# Mutations in a minibinder against a BsuPI domain-containing protein

The target was the intracellular proteinase inhibitor BsuPI domain-containing protein from unclassified Candidatus Peribacteria.

Target sequence: MRKFCVLFCSAAALLLSACSQEEHTLRVSQILIGSGTNEAEEIVVYKDSFLPSDKTFYAHVFTEGFFEPEEVTGAWWYVPQDRKIFETSVEVNPQYPVAKFVLTNTTERWAVGEYLFTVSRGKKQLGEKRITVLERGE

Starting binder sequence: QTLAEQMRELAKKAEKAMSDGKDIKAAYQAFREAKQLYEEDGEKAADRQEVQFIYFNLEIQVEVNLDQ

Predicted structure:
């Protein structure tokens, strides 16, 4: 009749495990920045330093640690003014865990300065990467 | 023609004036037209995020290149 004590010990072990578990939360393992992709939409020209005449920033965010589809938000910032210039949201899932973000300048030039790419889930920032735009020889 | 398309044309005009001939007057004129268009319609447009991006990129260029 006292097998109930064994169940309580098992429950205590589960509670201790829950306090240390970070693996059940979506996390970012890598952010790749580049200026070009192949036909499979994979970055093939990696760089985080650009000229004002460059057209496109690619940011590919590799995610892990989740088991259901999740929405992530990528945002592009101009750092000197602390200004968000563009944001989009995409869905990732365990089968396709790469969130792909793009910002294309459709005018002639980027403003020079420091840019920041951030990735978030809701209000929680999960990662960031710095990008610079400088004139040649600066 | 969308608002983003109108804004893009004004931004390119201002950018060209700043770079090719360094025509400061023409650059400020195109920028002021872009600013007015943005202030009247920019935040209400269906394409507002693209409009904002184009305008902010131009505003920063004017600040860096002309207002020093």
């Amino acid at each position: 009749m006292r097998k109930f004590c064994v169940l309580f010990c098992s429950a205590a072990a589960l509670l201790l495990s829950a306090c240390s578990q970070e693996e059940h939360t979506l996390r970012v393992s890598q952010i790749l920045i580049g200026s070009g992709t192949n036909e499979a939409e994979e970055i093939v020209v990696y760089k985080d330093s650009f000229l004002p005449s460059d057209k496109t920033f690619y940011a590919h965010v590799f995610t892990e640690g989740f088991f259901e589809p999740e929405e992530v938000t990528g945002a592009w910032w101009y750092v000197p003014q602390d200004r968000k210039i563009f944001e989009t949201s995409v869905e990732v899932n365990p089968q396709y865990p790469v969130a792909k973000f793009v910002l294309t300048n459709t005018t002639e030039r980027w403003a020079v300065g420091e840019y920041l790419f951030t990735v978030s889930r809701g209000k929680k920032q999960l990662g960031e990467k710095r990008i610079t735009v400088l004139e040649r020889g600066e | 023609q969308t608002l983003a398309e109108q804004m893009r044309e004004l931004a390119k005009k201002a950018e060209k004036a700043m770079s090719d001939g360094k025509d400061i007057k023409a650059a400020y004129q195109a920028f002021r037209e872009a600013k007015q268009l943005y202030e009247e319609d920019g935040e209400k447009a269906a394409d507002r995020q693209e409009v904002q991006f184009i305008y902010f990129n131009l505003e920063i260029q004017v600040e860096v290149n002309l207002d020093q």

All structures and effects on binding described here were computational predictions, not measurements.

## Trial 1: E50T

E50T was a heavy loser for predicted binding. Glu50, on the binder's third helix, had only grazed the target's Phe86 and Thr106, yet the variant could not be placed reliably. Such light contacts did not explain the loss.

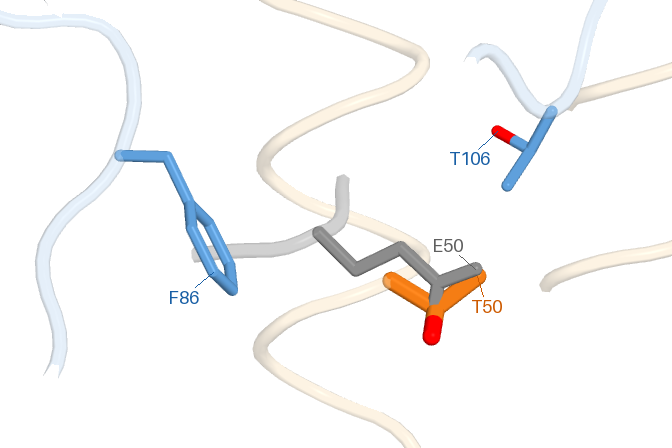
E50T near target Phe86 and Thr106, with the old side chain gray, the new one orange and target residues blue. Each close-up shows one of several predicted models, with close polar atoms joined by dashes; the description keeps to bonds found in a majority of the models.

## Trial 2: I60E

The I60E variant was expected to bind far more weakly than the running best. Ile60, on helix 3, had rested against the target's Tyr78, Gln81 and Ala111, and glutamate left the binding mode uncertain. Pressing a charge against this largely nonpolar patch was probably costly.

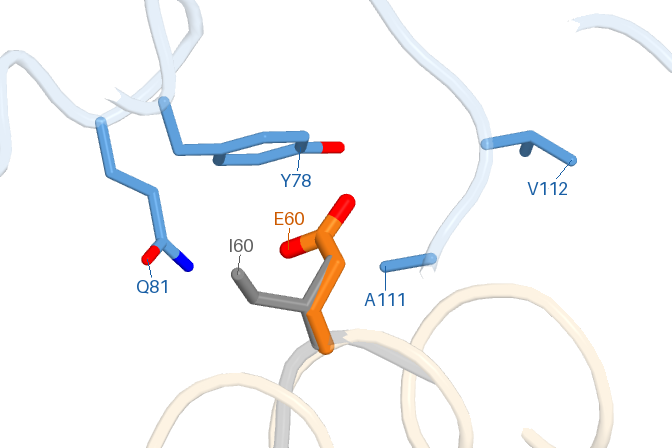
I60E laid onto the earlier design's pose, with target Tyr78, Gln81, Ala111 and Val112.

## Trial 3: K12I

Against the running best, K12I won on predicted affinity and was carried forward. Lys12, on helix 1, had lain against Thr107 in a target loop, and isoleucine touched Glu108 as well. The broader packing apparently outweighed the loss of a hydrogen bond between binder Arg8 and target Thr106.

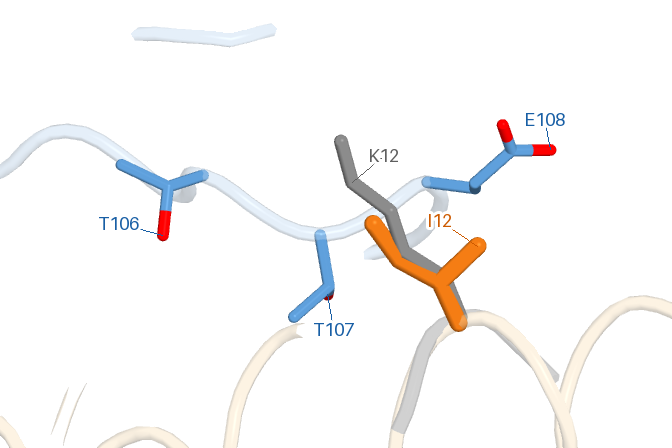
K12I beside target Thr106, Thr107 and Glu108.

## Trial 4: Q61K

Q61K counted as a large loss for modelled binding. Gln61, on helix 3, had hydrogen-bonded to the backbone of target Arg109 and packed against Ala111. Lysine yielded no dependable pose, perhaps because its longer, charged side chain could not reproduce the amide's fit.

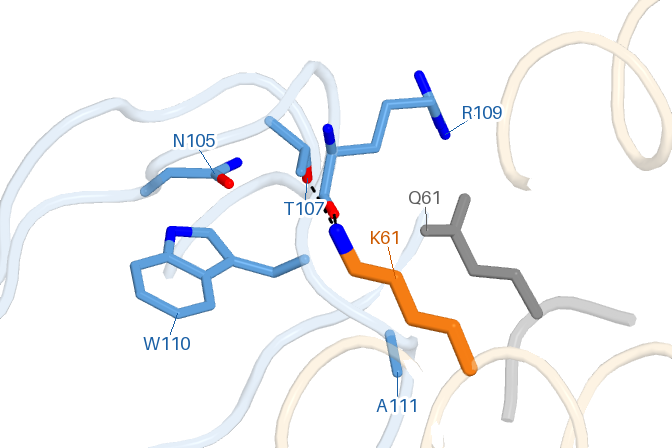
Q61K with target Asn105, Thr107, Arg109, Trp110 and Ala111.

## Trial 5: F56Y

The F56Y variant was predicted to bind on par with the running best and was not kept. Phe56, on helix 3, had leaned on Arg83 in a target strand, and tyrosine also reached Ile85. The shared aromatic ring presumably did the useful work.

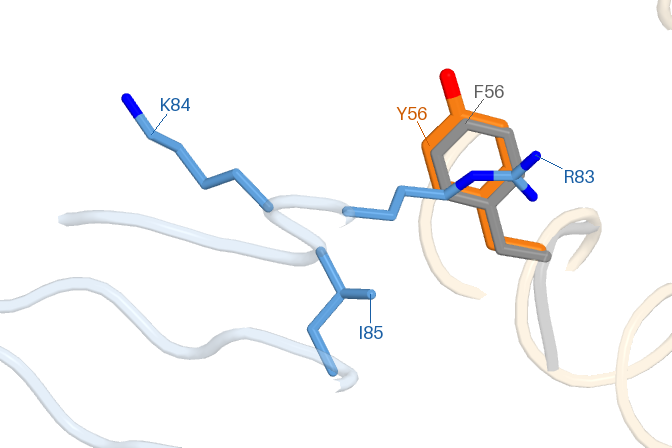
F56Y beside target Arg83, Lys84 and Ile85.

## Trial 6: K16N

K16N tied with the running best on computed affinity and was set aside. Both lysine and asparagine at this helix 1 position merely brushed target Glu108, suggesting that lysine's charge had contributed little.

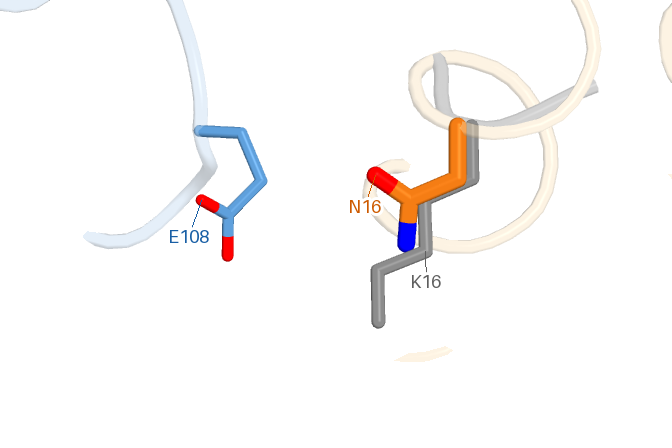
K16N near target Glu108.

## Trial 7: K16R

K16R was a winner for predicted binding and joined K12I in the running best. Where lysine had scarcely met target Glu108, arginine packed against it and formed a salt bridge. Its long reach and broad guanidinium group probably secured a pairing that neither lysine nor asparagine had achieved.

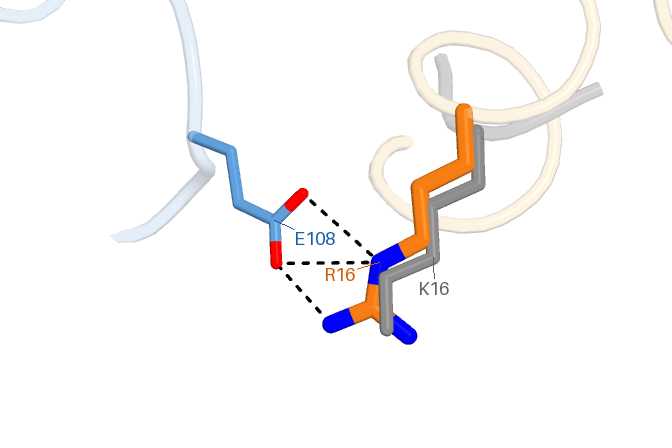
K16R near target Glu108.

## Trial 8: E15D

The E15D variant was expected to bind much more weakly than the running best. Glu15, on helix 1, had hydrogen-bonded to target Thr107 and the backbone of Glu108, despite lying near the latter's negative charge. Aspartate kept the carboxylate but gave no trustworthy pose, probably because it was too short to reach those partners.

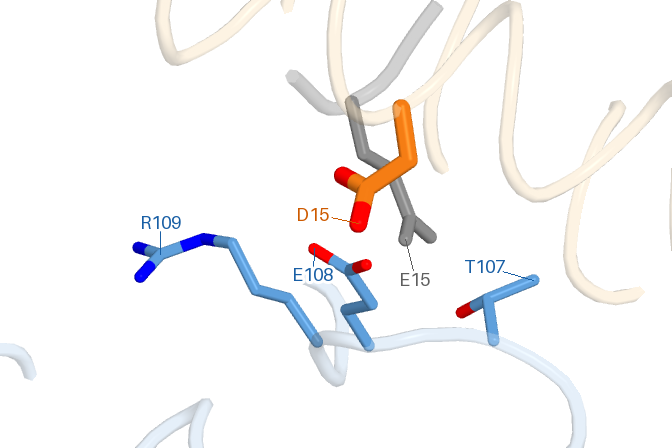
E15D with target Thr107, Glu108 and Arg109.

## Trial 9: V64Q

Against the running best, V64Q drew level on predicted affinity and was not adopted. Val64, on helix 3, had barely reached target Tyr78. Glutamine hydrogen-bonded to that residue and to the backbone of Val112, while binder Ile60 regained contact with target Gln81. The new bonds may only have replaced bonds to water.

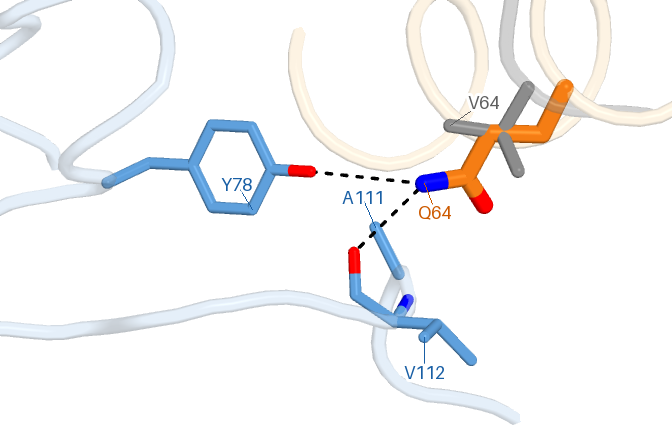
V64Q with target Tyr78, Ala111 and Val112.

## Trial 10: F56Y

F56Y, now in the design carrying Arg16, was again neutral for modelled binding and was not retained. Here the binder's phenylalanine already lay against target Arg83 and Ile85, and tyrosine did the same. The hydroxyl appeared to add nothing.

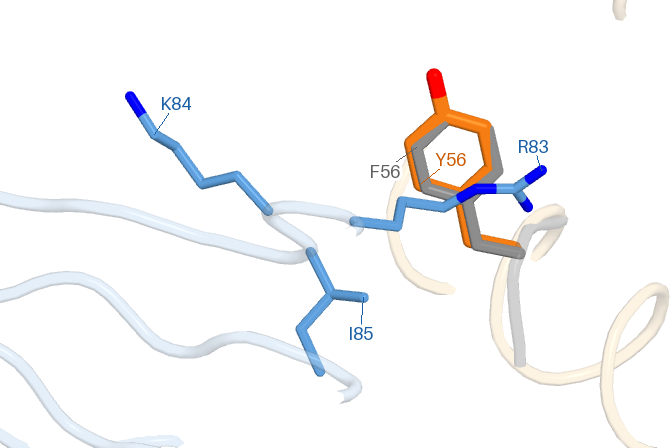
F56Y with target Arg83, Lys84 and Ile85.

## Trial 11: Q61K

The Q61K variant was again predicted to bind far more weakly than the running best. Replacing the glutamine that held the target's Arg109 backbone and Ala111 once more left the complex poorly defined. The added salt bridge on helix 1 evidently could not compensate.

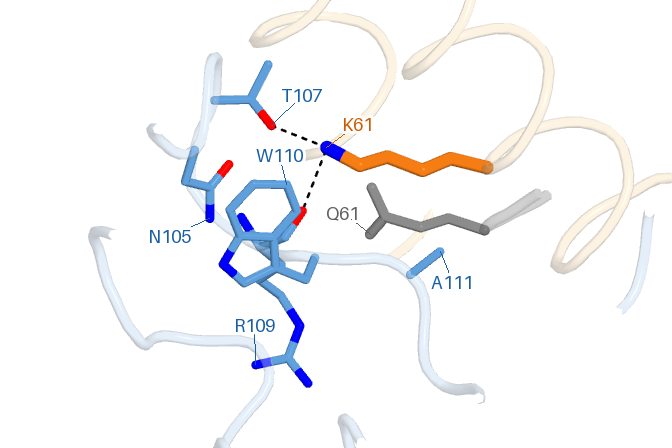
Q61K beside target Asn105, Thr107, Arg109, Trp110 and Ala111.

## Trial 12: N65Y

N65Y matched the running best on computed affinity and was left out. Neither asparagine nor tyrosine at this helix 3 position made lasting contact with the target, which probably explained the tolerance. Binder Ile60 picked up contact with target Gln81, without evident benefit.

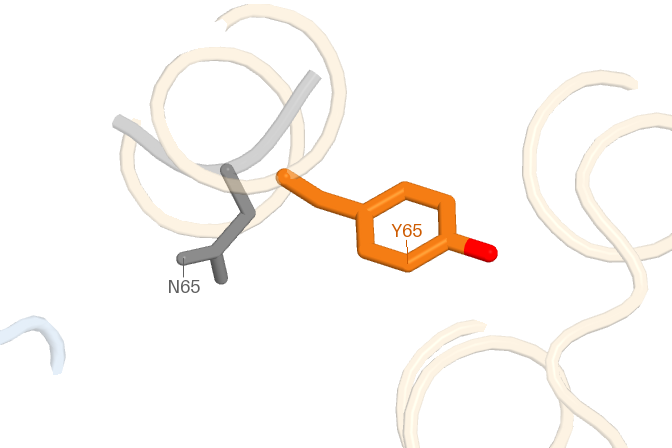
N65Y, with no target residue close enough to be drawn.

## Trial 13: N57L

N57L was a loser for predicted binding. Asn57, on helix 3, had hydrogen-bonded to the backbone of target Arg109 and Ala111 while resting against Trp110. Leucine kept only the packing, and binder Phe53 lost touch with target Asn105. The nonpolar side chain probably left the loop's backbone groups without partners.

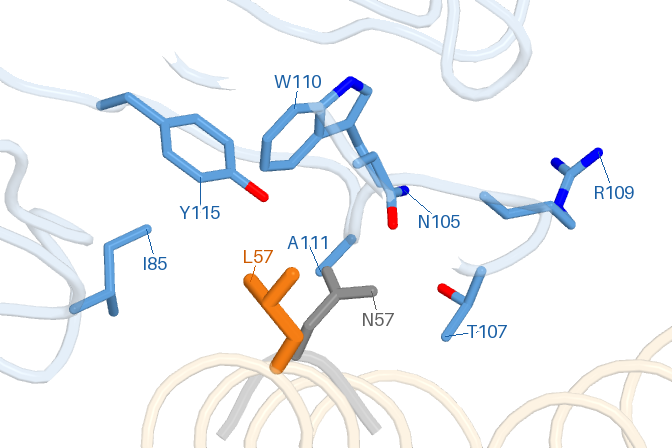
N57L among target Ile85, Asn105, Thr107, Arg109, Trp110, Ala111 and Tyr115.

## Trial 14: E59R

The E59R variant was expected to bind more weakly than the running best. Glu59, on helix 3, had formed a salt bridge with target Arg83, and arginine put a positive charge there instead. Repulsion was the likely cause, although binder Phe53 also lost contact with target Leu103, and binder Ile54 gained contact with target Thr107.

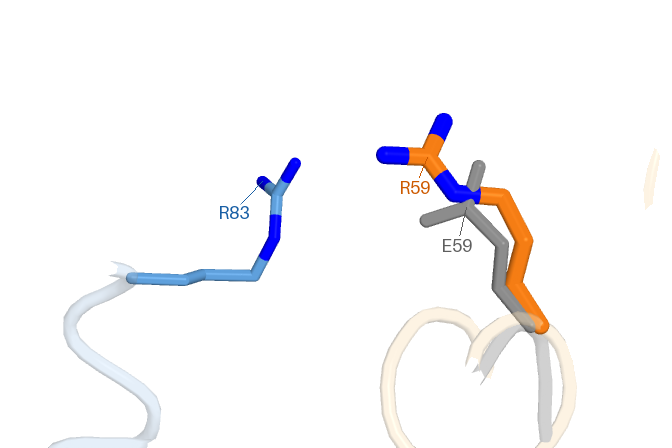
E59R beside target Arg83.

## Trial 15: E15L

Against the running best, E15L lost heavily on predicted affinity. Leucine removed the like charge near target Glu108, but its side chain could not hydrogen-bond to Thr107 or the Glu108 backbone, and no reliable complex emerged. Those bonds seemed to matter more than the repulsion.

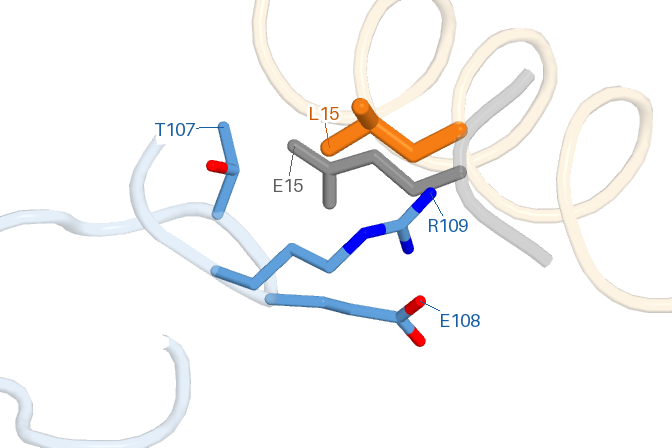
E15L with target Thr107, Glu108 and Arg109.

## Trial 16: E15K

E15K ranked as a severe loss for modelled binding. Although lysine offered a charge complementary to target Glu108, the binder found no convincing placement. Together with aspartate and leucine, this suggested that position 15 needed a hydrogen-bond acceptor with glutamate's reach.

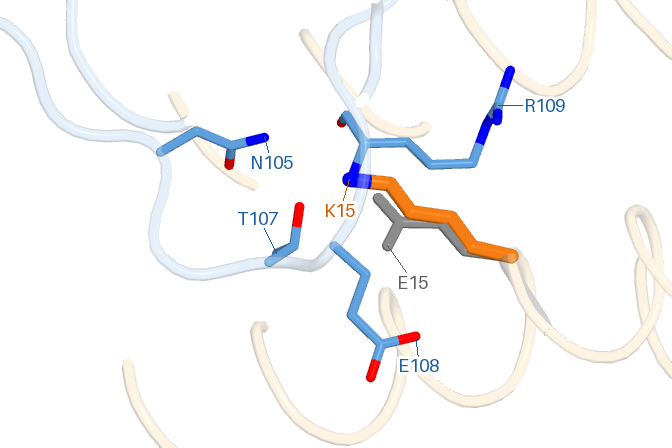
E15K laid onto the earlier design's pose, with target Asn105, Thr107, Glu108 and Arg109.

## Trial 17: I60E

The I60E variant was again predicted to bind far more weakly than the running best. In this design, binder Ile60 packed against target Tyr78 and Ala111, and glutamate once more gave no credible pose. The repeat supported a need for nonpolar packing there.

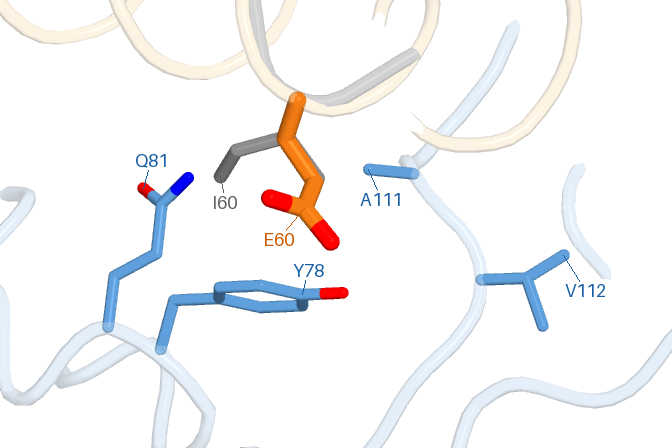
I60E laid onto the earlier design's pose, beside target Tyr78, Gln81, Ala111 and Val112.

## Trial 18: N57K

N57K tied with the running best on predicted affinity and was not kept. Lysine preserved the packing on target Trp110 and the hydrogen bond to the Arg109 backbone, trading the bond to Ala111 for bonds to Asn105 and Thr107. Binder Glu15 gained contact with target Arg109.

Binder Phe53 lost contact with target Asn105, just as it had with leucine at position 57. Hydrogen bonding to the loop therefore seemed to be what separated the tolerated residues from leucine.

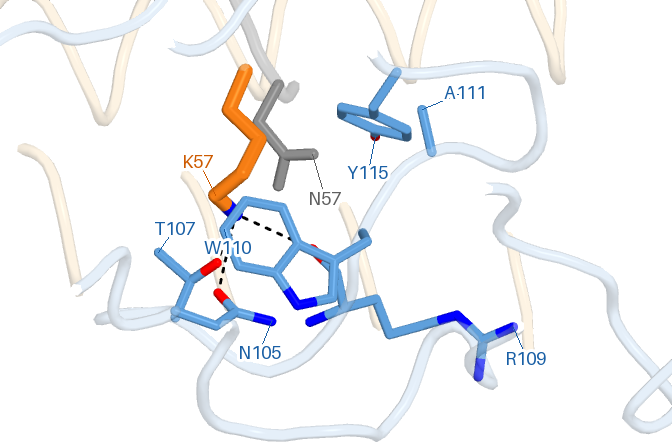
N57K among target Asn105, Thr107, Arg109, Trp110, Ala111 and Tyr115.

## Trial 19: E63T

E63T was neutral for computed binding and was not adopted. Glu63, on helix 3, had hydrogen-bonded to target Gln81, which the shorter threonine only skimmed. That bond appeared dispensable.

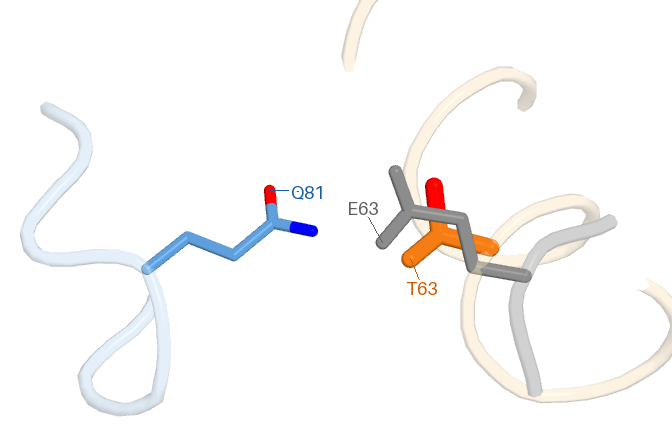
E63T near target Gln81.

## The resulting design and the target's preferences

The best design overall was K12I/K16R. It had a confidently modelled interface and was predicted to bind far better than the starting design.

Final binder sequence: QTLAEQMRELAIKAERAMSDGKDIKAAYQAFREAKQLYEEDGEKAADRQEVQFIYFNLEIQVEVNLDQ

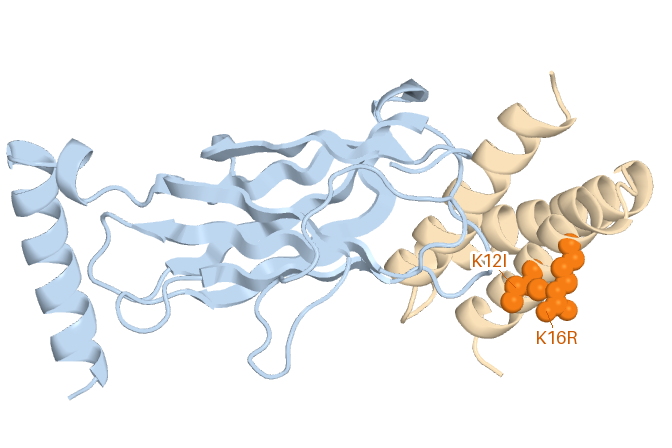
The final complex, with the target pale blue, the binder pale orange and the side chains that differ from the start as orange spheres.

The predictions favored a binder that held the target's loop from Asn105 to Ala111 with both helix 1 and helix 3. On helix 1, they favored nonpolar isoleucine at 12 against target Thr107 and Glu108, glutamate at 15 for hydrogen bonds to the same residues, and arginine at 16 to pair with Glu108. On helix 3, they favored a hydrogen-bonding asparagine or lysine at 57 and glutamine at 61, both engaging the loop's backbone.

Along the target's strands, the modelled preferences were an aromatic ring at binder position 56 over Arg83 and Ile85, an acid at 59 opposite Arg83, and nonpolar isoleucine at 60 against Tyr78. Binder Phe53 packed against target Ile85, Leu103, Asn105 and Trp110, and binder Gln49 met target Phe86 and Glu87, but neither was mutated. Positions 63 to 65 tolerated the substitutions tried, without predicted gain.

The predictions argued against shortening Glu15 or removing its carboxylate, and against leucine at 57, a positive charge at 59, a negative charge at 60 or lysine at 61. They also favored keeping Glu50 over threonine, although its contacts did not show why.